# A helical minibinder against an anti-sigma factor antagonist

The binder covers a largely helical surface of the anti-sigma factor antagonist from Kibdelosporangium aridum, where hydrophobic side chains lie beside charged ones. All structures and outcomes here come from computation, and none has been tested experimentally.

Target sequence: MDVFSVPREGLLLASDFEALPPLLSWTDQDGDVTVVHIAGQVDMATEPALSTAVMDVLDGSSSLVIADLTGVTFFGVTGLKILIHAHEIAKRRQRHFRVVLGTGAARQPLQATGFEQILAVHDTLEDALKRRRRRV

Starting binder, 80 residues: MSRREKIRERFEEYLDRGLSPEEKREFWRAVEEELGILLEKERPTEEDVVRGLLILFDISDKFPFFPAELFADFIEVMRQ

Predicted structure:
């Protein structure tokens, strides 16, 4: 099967009824760590979905929550506010909140605002999964 | 210079590019009312910086302009 020859309407593509959702999220949990993966566009229209996805994992019991933004293709101002809120909530609940940027669209807005000086930012999920030697 | 004076100096150019004179007055009024106490703290904590960022974010949401450099300058000034 040739991927480039797939008809535009020959498969069950989102374009047949509705476009793919502009924001996708899913979680992976391993022991005391939860990773929420975000892909797509972060803007005013997707803000409720992003906020729910991030806050739901913060309401859980994991001591480390990682927001993986490597799949983000657009990152607007509402995303910045959500991350700072998540950071504040995590700190109040004595949990660690880390953000993975990679080379995705979230890096430049975080740099331009200086928020990477506030948030625990990592280039890769592997780096973000590394734990400090001791915890109290 | 006081943090309040530093903020006014650093923000002025950004605001001039995006806001009318009336909008600038409204912006500065909100800053005085909502951030004044934080700007006057002698040794703000990192919690104060985060709280100030959220307040500044809410203030800037009321205007059709989002200068990212404004937030970076706020963090720098709060940590001095």
């Amino acid at each position: 099967m040739d991927v480039f020859s797939v008809p535009r309407e020959g498969l069950l593509l989102a374009s047949d009824f509705e476009a793919l959702p502009p924001l996708l999220s899913w979680t992976d949990q391993d022991g005391d760590v939860t990773v929420v993966h975000i892909a797509g566009q972060v803007d005013m229209a997707t803000e409720p979905a992003l906020s729910t996805a991030v806050m739901d994992v913060l309401d859980g019991s994991s001591s480390l929550v990682i927001a993986d933004l490597t799949g983000v293709t657009f990152f607007g101002v509402t995303g910045l506010k959500i991350l700072i809120h998540a950071h504040e909530i995590a700190k109040r609940r004595q949990r660690h909140f880390r953000v993975v940027l990679g080379t995705g669209a979230a890096r430049q807005p975080l740099q331009a605002t200086g928020f990477e000086q506030i948030l625990a930012v990592h280039d890769t999920l592997e780096d973000a999964l590394k734990r400090r030697r001791r915890r109290v | 210079m006081s943090r309040r004076e530093k903020i006014r100096e650093r923000f002025e150019e950004y605001l001039d590019r995006g806001l009318s004179p009336e909008e600038k007055r409204e912006f500065w009024r909100a800053v005085e009312e909502e951030l004044g106490i934080l700007l006057e703290k002698e040794r703000p904590t990192e919690e104060d910086v985060v709280r100030g960022l959220l307040i500044l974010f809410d203030i800037s949401d009321k205007f059709p302009f989002f200068p990212a450099e404004l937030f970076a300058d706020f963090i720098e000034v709060m940590r001095q």

On the target, one helix presents V77, L80, K81, I84, H85, H87, E88 and K91, and a neighboring stretch runs from A112 to I118. The binder meets them with helix 3, helix 4 and the connecting loop. Mutations always refer to the binder, and each round is built on and compared with the current lead, initially the starting design.

## Helix 3 and the charged rim

In round 1, E47D + L53I + R79N raises computed binding. Binder D47 forms a salt bridge with target K91, which E47 did not, and the unchanged E46 gains one too. I53 keeps the leucine's contacts with target F115 and I118 and adds I84, while N79 gives up the arginine's hydrogen bonds to target Q117. Charge pairing and better hydrophobic fit may both contribute. All three mutations enter the current lead.

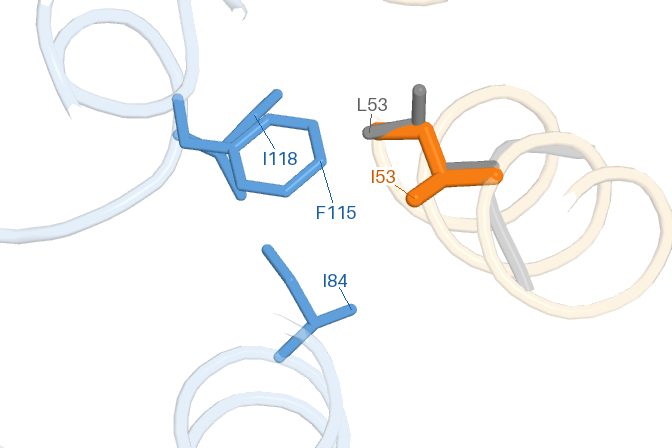
Binder L53I beside target I84, F115 and I118, with the old side chain gray, the new one orange and target residues blue. These views use one predicted model apiece and draw its polar contacts as dashes; a bond that most other predictions lack is treated as absent in the text.

Round 2, E46S + D58A, leaves computed binding about level. S46 replaces the salt bridge to target K91 with a hydrogen bond, and A58 loses the bridge to target K81. Neither bridge seems essential, perhaps because binder D47 and D61 serve the same lysines. The current lead stays.

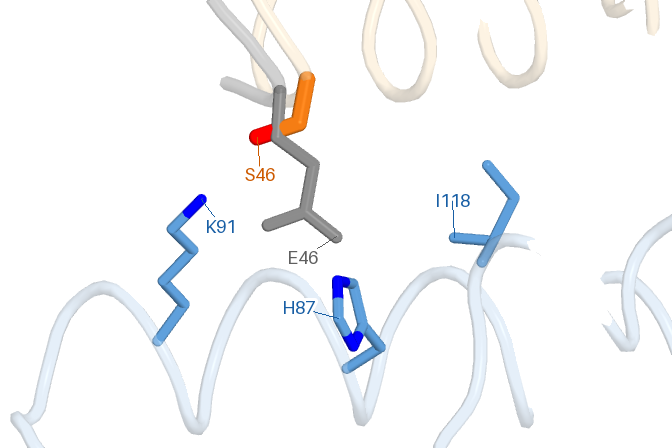
Binder E46S with target H87, K91 and I118.

## The hydrophobic center and its flanks

In round 3, E46W + I53W + A68L ranks far lower. W46 leaves target K91 for Q117 and I118, W53 adds a hydrogen bond to the T113 backbone, and L68 extends from A112 to P109 and T113. However, binder V50 loses target E88, and L54 loses I84 and H85, suggesting that the added bulk displaces helix 3.

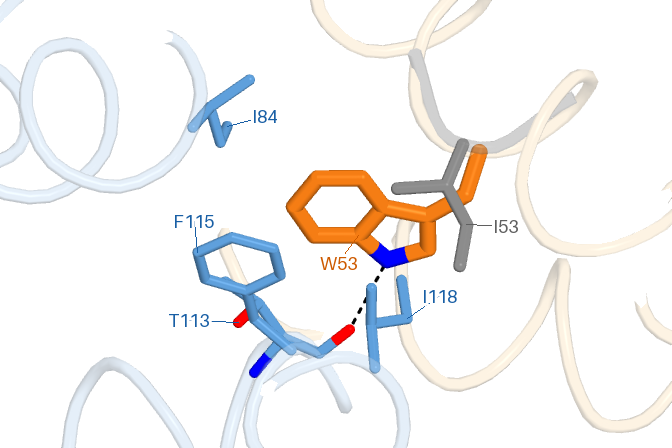
Binder I53W with target I84, T113, F115 and I118, the old binder laid onto the new pose.

With F57Q + A72D in round 4, computed binding drops sharply, and the binder cannot be placed reliably. In the current lead, F57 lies against target V77, L80, K81 and F115, while A72 sits against T113 with a hydrogen bond between their backbones. Polar groups are probably costly in such close-fitting sites.

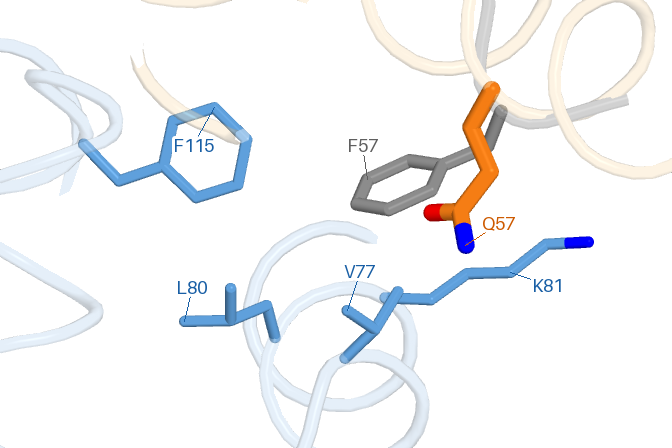
Binder F57Q with target V77, L80, K81 and F115, the variant laid onto the earlier design's pose.

Round 5, I53V + F57S + E69R, is far inferior by the score. V53 retains only target F115. S57 hydrogen-bonds to K81 but loses V77, L80 and F115, and R69, like the glutamate before it, only grazes A112. The smaller side chains likely leave the center underfilled.

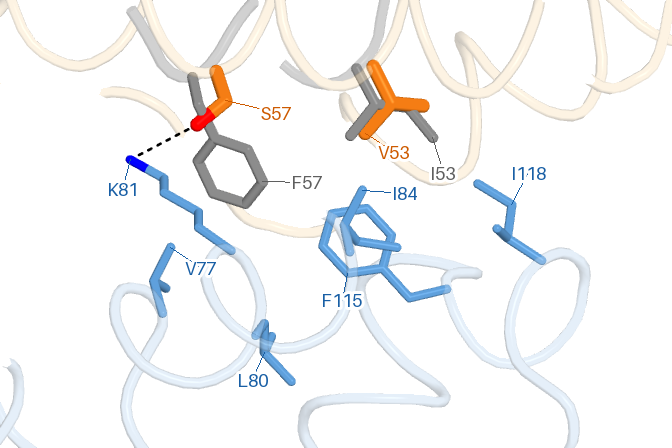
Binder F57S and I53V with target V77, L80, K81, I84, F115 and I118.

In round 6, D47E + I53L + F57L is predicted to weaken binding greatly. The reversions cost position 47 its bridge to target K91 and position 53 its contacts with I84 and I118. L57 misses V77, and binder V50 and A72 lose their packing against E88 and T113. Even these conservative exchanges appear to loosen the fit.

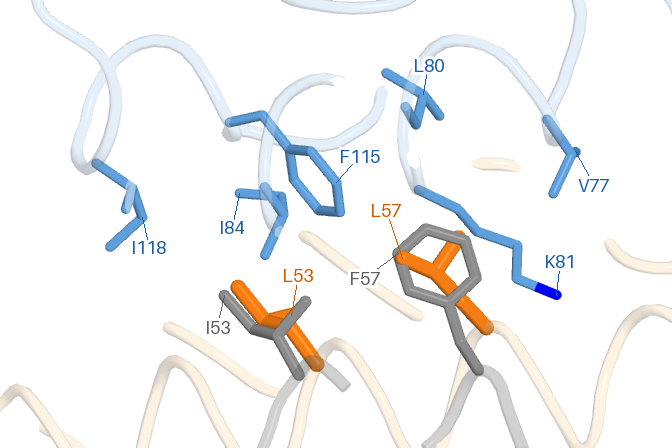
Binder F57L and I53L with target V77, L80, K81, I84, F115 and I118.

Round 7 introduces E46N + V49Y + E69I and ranks much lower. N46 loses the bridge to target K91, Y49 rests on I118 where valine only brushed it, and I69 makes no lasting contact. Binder D58 also parts from target K81. Since round 2 tolerates losing both bridges, the contacts do not explain so large a decline.

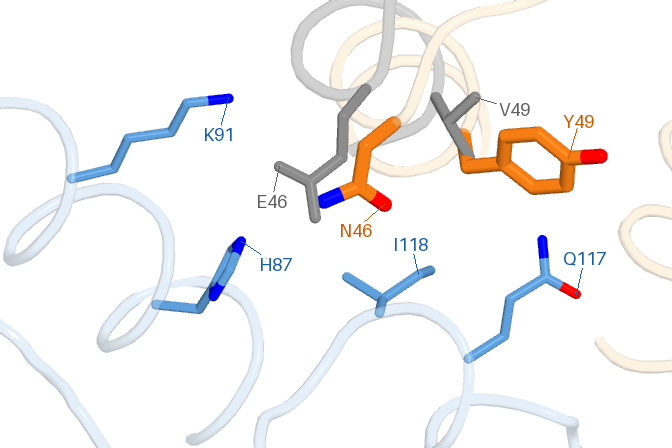
Binder E46N and V49Y with target H87, K91, Q117 and I118.

Computed binding also falls steeply in round 8, with V49F + A68Y + A72G. F49 leans on target I118, and Y68 trades A112 for V77, L80, P109 and T113. G72 loses the backbone hydrogen bond and most of its contact with T113. Glycine may destabilize helix 4, or the rings may crowd the interface.

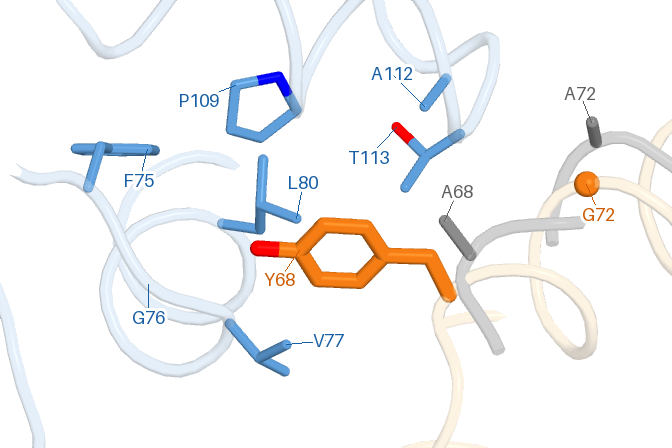
Binder A68Y and A72G with target F75, G76, V77, L80, P109, A112 and T113.

Round 9, E13A + D47E + F57L, is inferior by the score. Position 13, in helix 1, stays clear of the target. E47 again lacks the bridge to target K91, and L57 holds K81 and F115 but not V77 or L80. Either loss could account for the result.

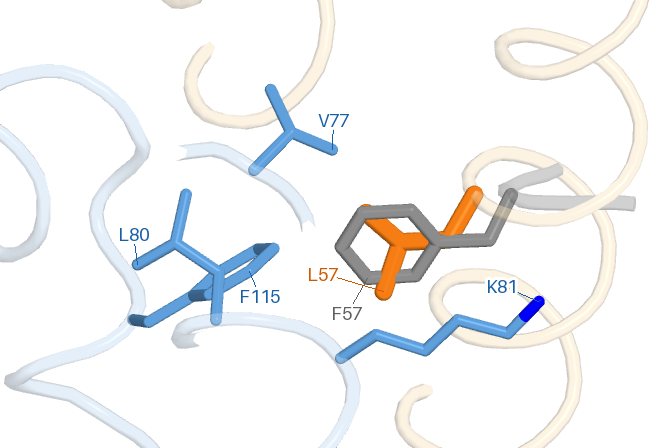
Binder F57L with target V77, L80, K81 and F115.

In round 10, F57V + A68F sends computed binding far down. V57 loses target L80 and F115, and binder V50 loses E88. F68 spreads beyond A112 to G76, V77, L80, P109 and T113, but a ring here evidently does not make up for the one removed at 57.

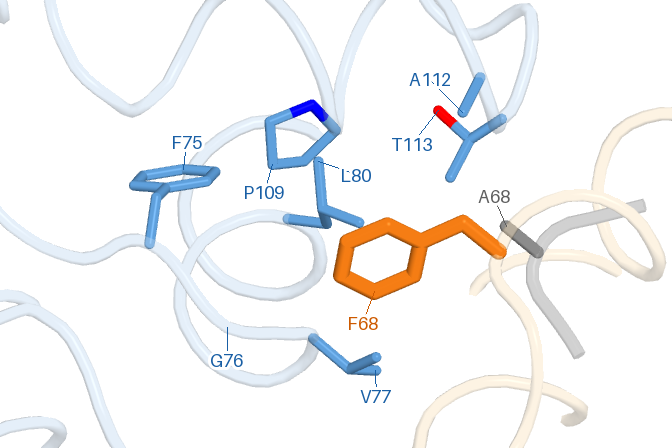
Binder A68F with target F75, G76, V77, L80, P109, A112 and T113.

Round 11, E46L + I53E + L54A, ranks far lower and yields no trustworthy binding pose. It removes the acid that paired with target K91, puts a charge where I53 met I84, F115 and I118, and trims the side chain that covered I84 and H85. Burying glutamate is a plausible cause, though it is not tested alone.

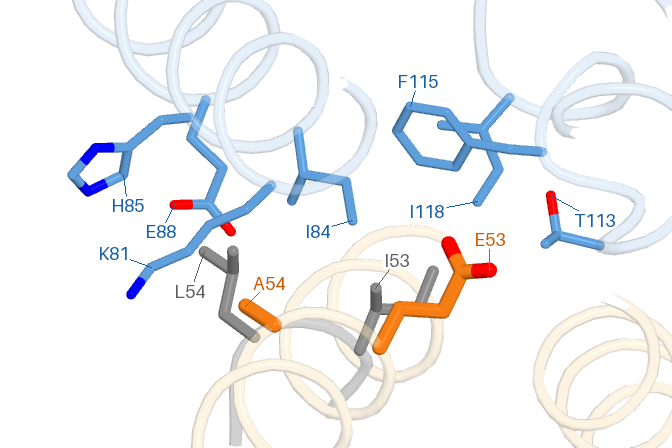
Binder I53E and L54A with target K81, I84, H85, E88, T113, F115 and I118.

For round 12, E46Q + I53W + A68S, the prediction is much weaker binding. Q46 exchanges target K91 for a hydrogen bond to the I118 backbone, while S68 still touches A112. W53 shifts from F115 and I118 toward L80, binder F57 loses L80 and F115, and D61 loses K81. As in round 3, tryptophan seems to disturb its neighbors.

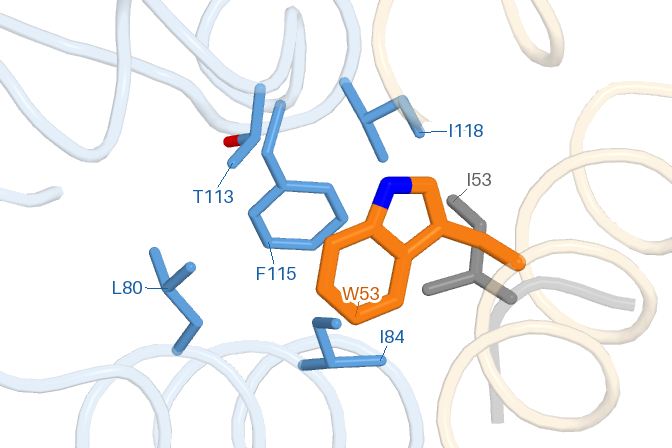
Binder I53W with target L80, I84, T113, F115 and I118.

In round 13, F57L + A72S lowers computed binding. L57 again misses target V77 and L80. S72 keeps the backbone hydrogen bond to T113 but not the packing against it, so both sites appear to fit less closely.

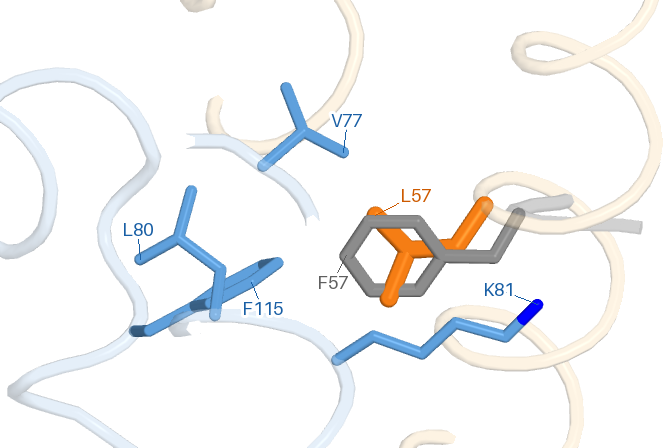
Binder F57L with target V77, L80, K81 and F115.

Round 14, E34T + F57L + A72V, is greatly inferior by the score. Position 34, in helix 2, lies off the interface. L57 loses target V77, binder V50 loses E88, and V72 touches T113 without the backbone hydrogen bond. Branched valine may hold the backbones apart. Nothing from rounds 3 to 14 is retained.

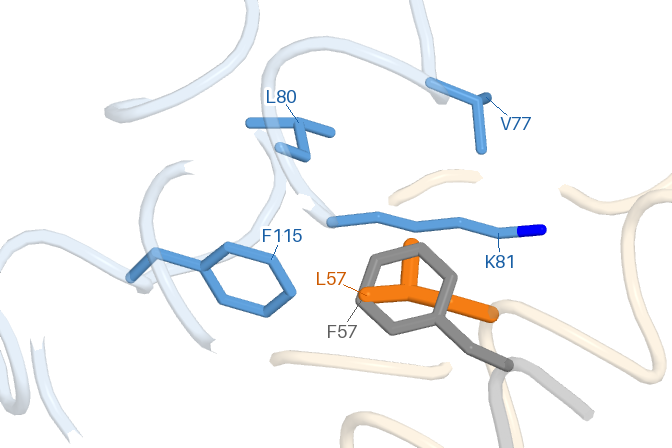
Binder F57L with target V77, L80, K81 and F115.

## The interface edges and helix 4

In round 15, L54K + P67E is predicted to strengthen binding. Where L54 touched target I84 and H85, K54 lies along E88 and forms a salt bridge with it. Binder D58 loses its bridge to K81, and loop position 67 makes no lasting contact before or after. The new charge pair is the likeliest explanation, although an indirect effect of P67E is possible. Both mutations join the current lead.

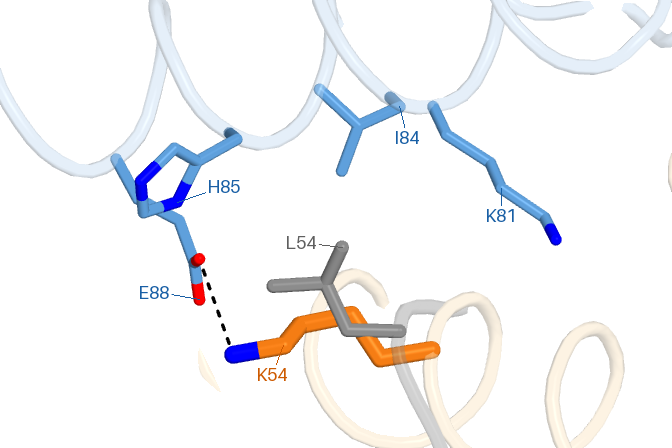
Binder L54K with target K81, I84, H85 and E88.

Round 16, E12S + I37H + A72S, ranks about equal and is not adopted. Positions 12 and 37 lie away from the target. S72 preserves both the packing and the backbone hydrogen bond with target T113, and adds a hydrogen bond to the A112 backbone. This tolerance of serine points to F57L as the main liability in round 13.

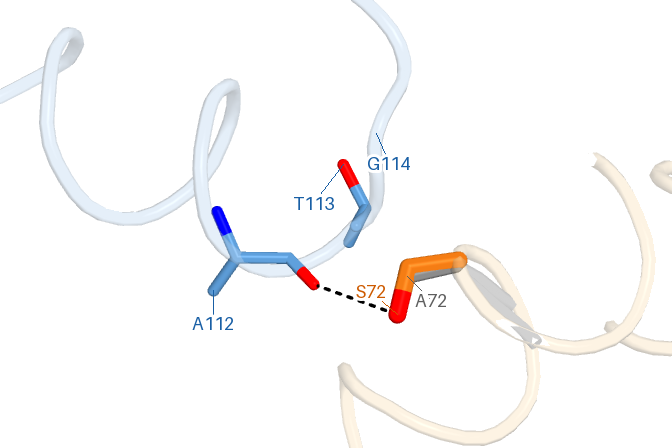
Binder A72S with target A112, T113 and G114.

## What the target asks of a binder

The best design is that of round 15, carrying E47D + L53I + L54K + P67E + R79N. It ranks far higher than the start, and its interface is predicted with confidence.

Final binder: MSRREKIRERFEEYLDRGLSPEEKREFWRAVEEELGILLEKERPTEDDVVRGIKILFDISDKFPFFEAELFADFIEVMNQ

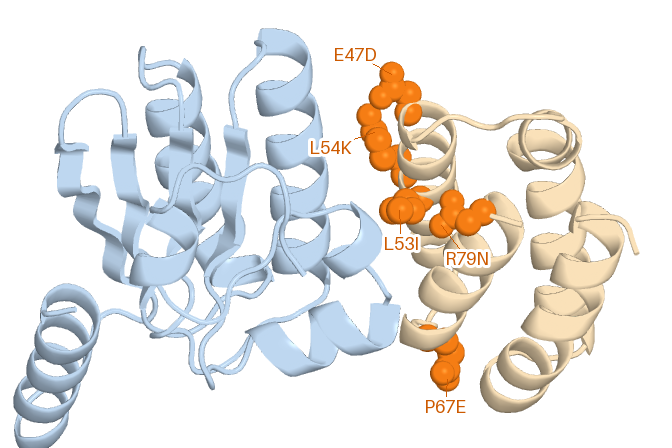
The final complex, with the target pale blue, the binder pale orange and side chains that differ from the start as orange spheres.

The predictions favor a closely fitted hydrophobic center: phenylalanine at binder position 57, spanning target V77, L80, K81 and F115, and isoleucine at 53, against I84 and F115. Binder F66, F71 and I75 extend this patch but are never varied. Near target A112 and T113, small residues are preferred: alanine at 68, and alanine or serine at 72, preserving the backbone hydrogen bond.

At the rim, the predictions favor complementary charges, with binder D47 facing target K91, K54 facing E88 and the unvaried D61 facing K81. The bridges from E46 and D58 appear dispensable.

Designs rank lower when they replace F57, put tryptophan or glutamate at 53, add bulk at 49 or 68, or place glycine, valine or aspartate at 72. These mutations all come in combinations, so their individual costs remain inferences, but extra contacts from large side chains never bring a predicted gain.